# Mutating a helical minibinder against a plasmid transfer protein

A phenylalanine sits in the N-terminal loop of the target, a bacterial plasmid transfer protein, just ahead of a helix bearing leucines, an isoleucine and several charged side chains. The binder is an 82-residue helical miniprotein.

Target sequence: MGFKKSEVSQLNSLASAIKLIEFDANKYTITHLYGRKVADSLEYPKGINTRKGVGKWLGEKSAMLLSNVVVNNAIHIFGYDPQNPTESTREMDFNALVDLLINTGYTPEYYPLKVNRIVEVLNGMSEADYKDYCLVCKKPFIHAPDRYDSCPTCSAKKCKVAIMRYSQSLVPFE

Starting binder: NFEEKEEEAVEKIKEIVESYIKNPDDEDETVEKIVAVLEELFEANGDEESEEEIEEIIFKILLRVFGPMLKKKLAKKRKQQQ

Every structure and outcome here comes from computation, and no affinity has been measured. Mutations are always in the binder, and each mutant is compared with the parent, the best design so far.

## 1. E27R and F59W

Should E27R and F59W be adopted, the target is predicted to be held more tightly. On binder helix 3, W59 lies against the same target residues as the phenylalanine: Q10, L14, K37, V38 and S41. On helix 2, R27 grazes target N12 and A15, where E27 has no lasting contact. Binder F66 also gains target L14. The larger indole may fill its site better, though neither mutation is tested alone. Both carry forward.

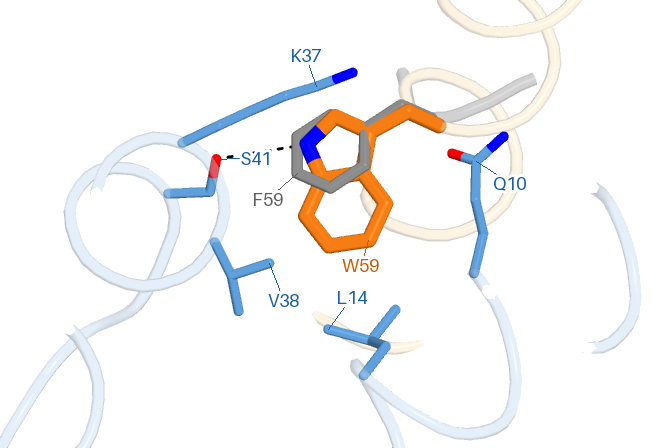
F59W beside target Q10, L14, K37, V38 and S41, with the old side chain gray, the new one orange and target residues blue. Throughout, dashed lines are the polar contacts of just the one model drawn; only those that persist from model to model count as bonds in the text.

## 2. E18D and K73I

The E18D/K73I mutant is predicted to bind more avidly than the parent. Position 18, on helix 1, makes no steady contact in either form. On helix 3, I73 trades the lysine's salt bridge to target E22 for packing against that residue, while binder K77 gains target E22 and P45. Closer packing may outweigh an exposed charge pair. Both mutations join the parent.

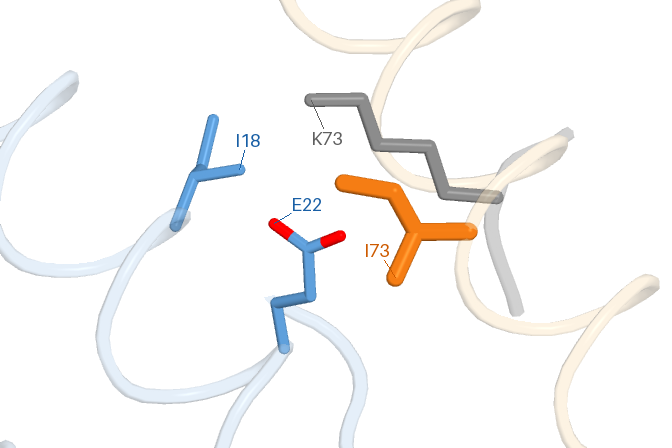
K73I with target I18 and E22.

## 3. I58V and L63V

Set against the parent, the I58V/L63V mutant shows far inferior predicted binding. Both helix 3 side chains lose a carbon, and the binder shifts. Position 58 moves from target E7 to F3, and V63 only skims target L14 and S41, where leucine rests firmly. Valine may be too short, and it also favors helices less than leucine does.

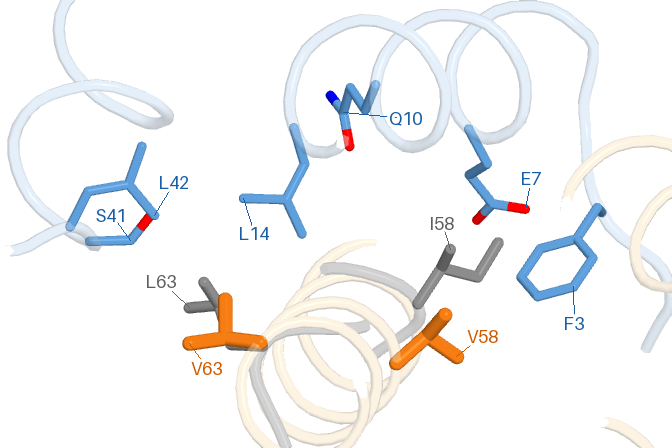
I58V and L63V among target F3, E7, Q10, L14, S41 and L42.

## 4. L62A and L74A

L62A and L74A leave a much weaker predicted binder. In the parent, L62 meets target Q10 and L11, while L74, farther along helix 3, lies on the target loop E43, Y44 and P45. The mutant cannot be placed reliably on the target, plausibly because alanine strips nonpolar surface from two separate anchor points.

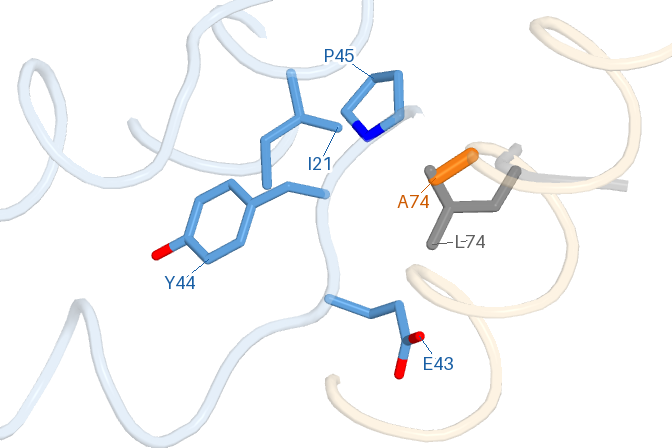
L74A with target I21, E43, Y44 and P45.

## 5. L38Y and E55D

Let's talk about L38Y with E55D. The pair badly hurts predicted binding. The parent's L38, on helix 2, contacts target E7, and its E55, on helix 3, hydrogen-bonds to target S6 and has a backbone hydrogen bond with Q10. Tyrosine may crowd the interface or aspartate fall short, but no dependable complex emerges to show which.

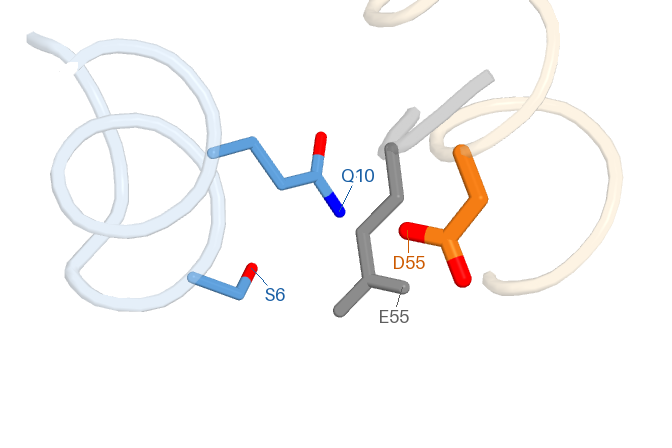
E55D with target S6 and Q10.

## 6. L63V and I73A

Should L63V and I73A be adopted, the target is expected to be held far more weakly. The parent's L63 rests on target L14 and S41, and its I73 on target E22. Trimming both probably removes useful packing along helix 3, although the mutant's placement is too uncertain to confirm this.

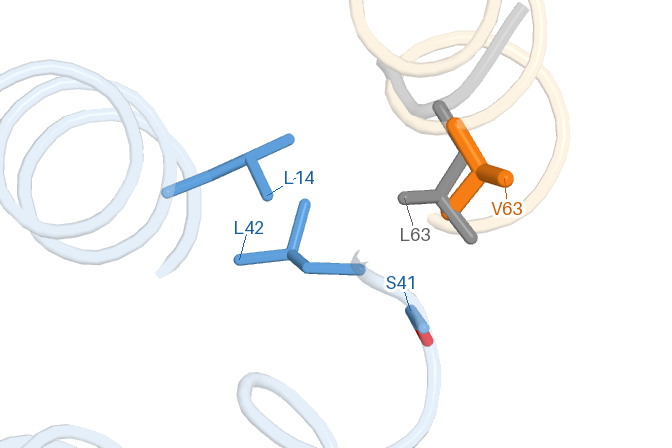
L63V with target L14, S41 and L42.

## 7. E51R and Q81R

The E51R/Q81R mutant is predicted to bind far less avidly than the parent. Near opposite ends of helix 3, E51 contacts target F3 and Q81 hydrogen-bonds to the backbone of target K46. The arginine version has no well-defined binding position. Added positive charge near target K4 and K46 is one possible cause.

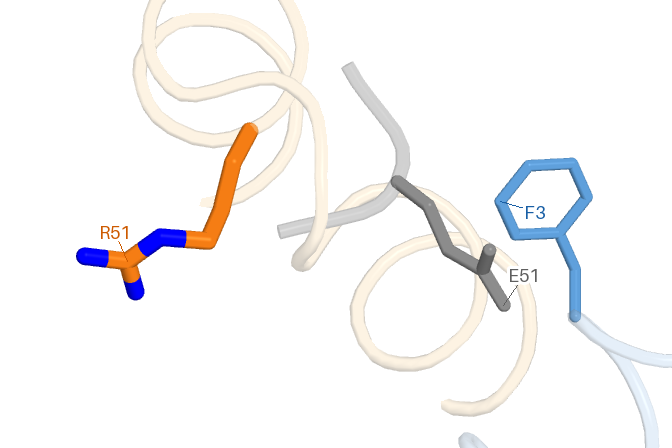
E51R near target F3, with the mutant laid onto the parent's pose.

## 8. W59N and Q81W

Compared with the parent, W59N/Q81W proves far inferior in modelled binding. In this parent, W59 spans target Q10, L14, K37, V38 and S41 and hydrogen-bonds to S41. Asparagine cannot cover that much surface, while tryptophan at 81 may forfeit the bond to target K46. Either could explain why the mutant fails to dock convincingly.

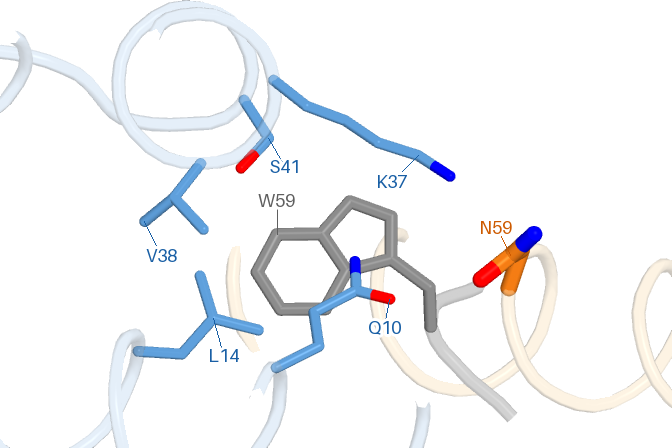
W59N among target Q10, L14, K37, V38 and S41.

## 9. E39Q and L63Y

E39Q and L63Y make the design a much weaker binder in the prediction. E39, on helix 2, sits near the like-charged target E7, so neutralizing it would seem benign. Suspicion therefore leans toward tyrosine being too bulky for the leucine's place on target L14 and S41, but there is no trustworthy structure to check.

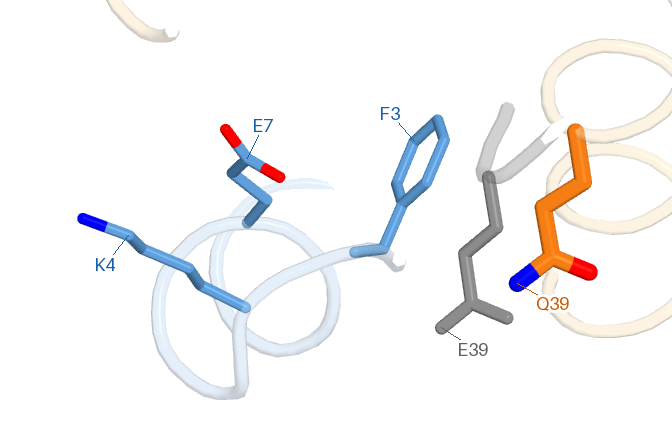
E39Q with target F3, K4 and E7.

## 10. L38V and L63F

Consider L38V with L63F. Together they sharply reduce predicted binding. Valine shortens the side chain facing target E7, and phenylalanine puts a rigid ring where leucine meets target L14 and S41. The mutant's contacts are unresolved, but the result fits a site at 63 that suits neither smaller nor larger residues.

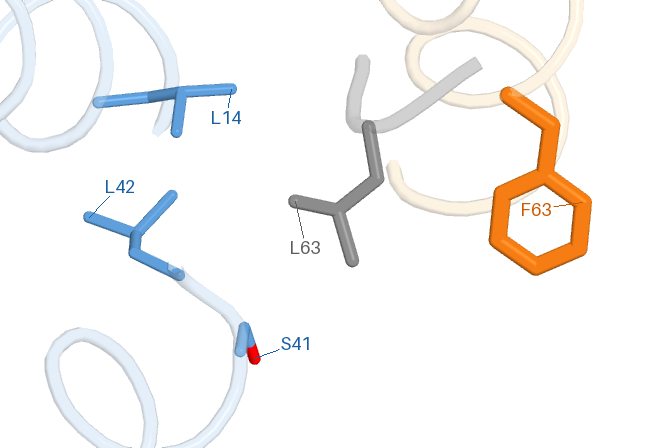
L63F near target L14, S41 and L42, with the mutant laid onto the parent's pose.

## 11. S19K and L63V

With S19K and L63V adopted, the target is expected to be held far more weakly. No reliable arrangement of the two proteins appears. S19, on helix 1, has no steady target contact, which points toward lost packing between position 63 and target L14 and S41. An effect of the new lysine cannot be excluded.

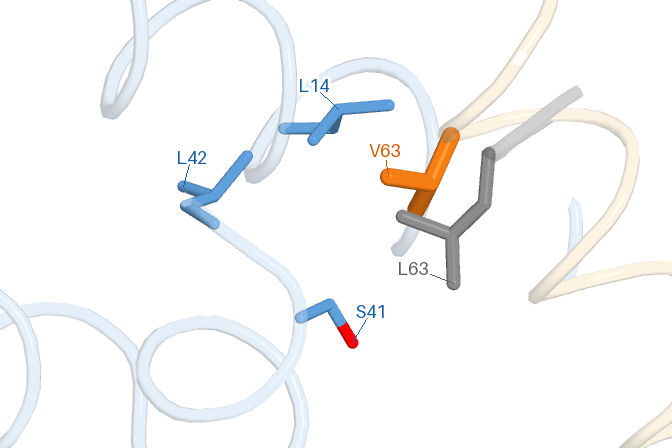
L63V beside target L14, S41 and L42.

## 12. L62F and F66M

The L62F/F66M mutant is expected to bind much less avidly than the parent. These residues lie a turn apart on helix 3, L62 against target Q10 and L11, and F66 across target L11, L14 and I18. The mutant finds no clear seat, suggesting that this nonpolar strip needs matching shape as well as hydrophobicity.

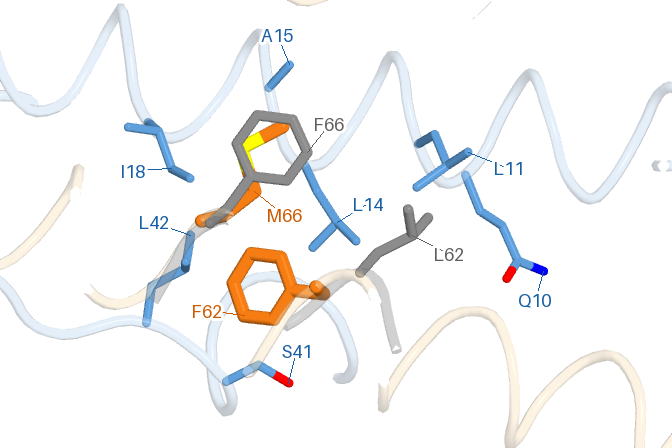
L62F and F66M among target Q10, L11, L14, A15, I18, S41 and L42.

## 13. W59F and I73K

Set against the parent, W59F/I73K is far inferior in computed binding. Both positions revert to their starting residues, giving up the indole that hydrogen-bonds to target S41 and the isoleucine lying on target E22. This agrees with mutants 1 and 2. The contacts do not explain why docking becomes uncertain, since the starting design docks with F59 and K73.

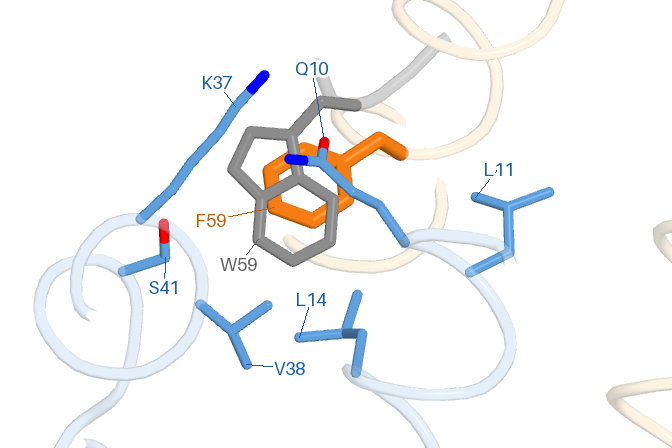
W59F among target Q10, L11, L14, K37, V38 and S41.

## 14. E56Q and F66V

E56Q and F66V leave a far weaker predicted binder. On helix 3, Q56 loses the salt bridge to target K37, and V66 keeps target L14 and I18 but no longer reaches L11. Binder V31 also leaves target L11, and the hydrogen bonds from E55 to target S6 and from W59 to target S41 disappear. New contacts from binder E39 and F42 to target F3 evidently do not compensate. Losing the ring, the charge or both seems to loosen the wider interface.

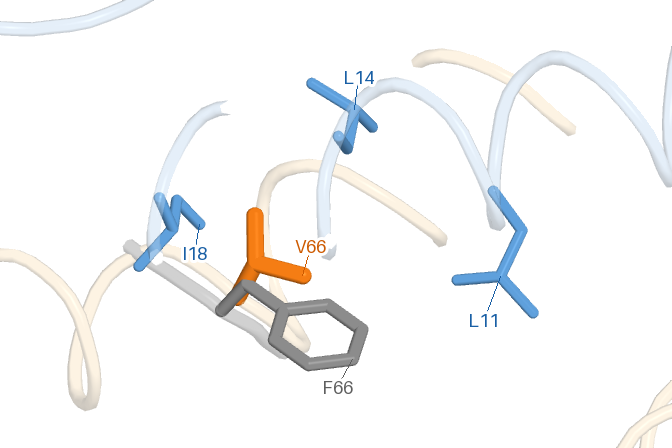
F66V with target L11, L14 and I18.

## 15. E39A and L70S

Let's talk about E39A with L70S. The pair helps predicted binding. A39 removes a negative charge near target E7 and contacts target F3. On helix 3, S70 gives up the leucine's contacts with target I18 and I21, keeps L42 and E43, and hydrogen-bonds to the E43 backbone.

The binder shifts, bringing Y20 of helix 1 onto target A15 and I18, with a hydrogen bond to the A15 backbone. In exchange, E55 loses its bond to target S6, E56 its salt bridge to K37, and I58 its contact with E7. Reduced repulsion and room for helix 1 may both contribute. This mutant becomes the parent.

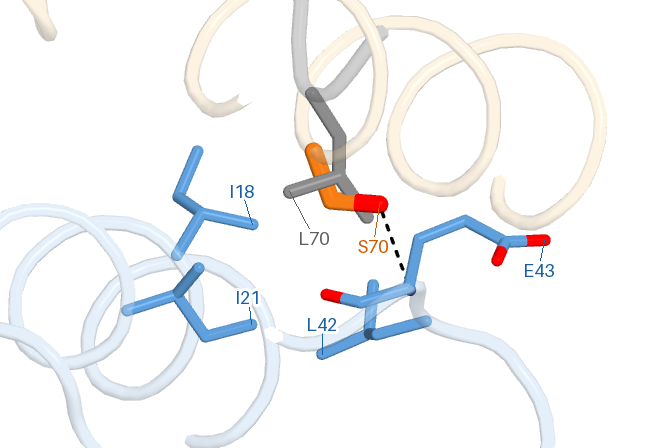
L70S with target I18, I21, L42 and E43.

## 16. E51I and M69L

Should E51I and M69L be adopted, the target is predicted to be held far more weakly. In the shifted parent, E51 lies against target K4 and forms a salt bridge with it, whereas M69, also on helix 3, only brushes target I18. Losing the charge pair seems the likelier cause, but the mutant's position is too uncertain to tell.

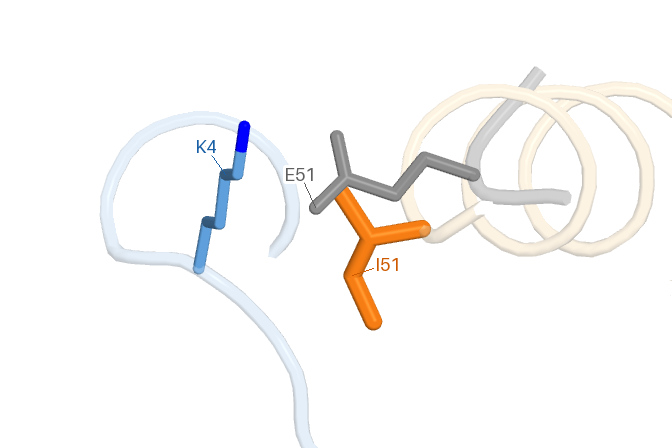
E51I with target K4.

## The resulting design

Mutant 15 is the best overall, carrying E18D, E27R, E39A, F59W, L70S and K73I. Its predicted binding is far better than that of the starting design, and its interface is modelled with confidence.

Final binder: NFEEKEEEAVEKIKEIVDSYIKNPDDRDETVEKIVAVLAELFEANGDEESEEEIEEIIWKILLRVFGPMSKKILAKKRKQQQ

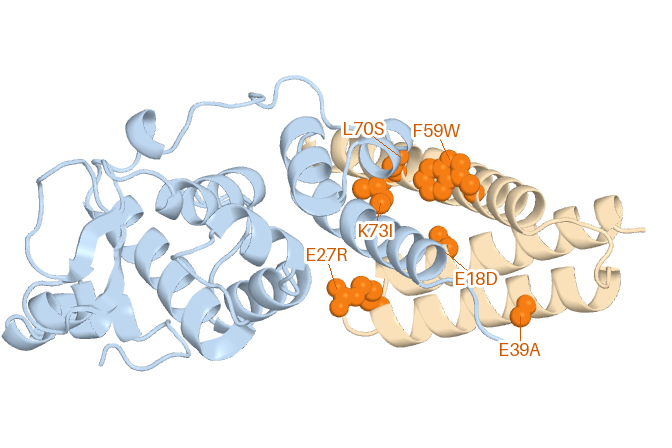
The final complex, with the target pale blue, the binder pale orange and side chains that differ from the start as orange spheres.

## What this target wants

The predictions favor a nonpolar face on binder helix 3: tryptophan at 59 between target Q10, L14, K37 and S41, leucine at 62 and phenylalanine at 66 along the L11, L14 and I18 strip, leucine at 63 on S41, and leucine at 74 on the loop from E43 to P45. Binder V31 and I34 also cover target L11, while V35, L38, A39 and I58 gather around target F3.

At the edges, they favor glutamate at 51 for target K4, lysine at 77 for target D24, and isoleucine at 73 against target I18 and E22. A small neutral residue at 39 together with serine at 70 is preferred, in a pose that brings binder Y20 onto the target.

They disfavor mutants that shrink the central nonpolar side chains, put rings at 62 or 63, or remove the acid at 51. Because the mutations come in pairs, each preference at a single position remains an inference.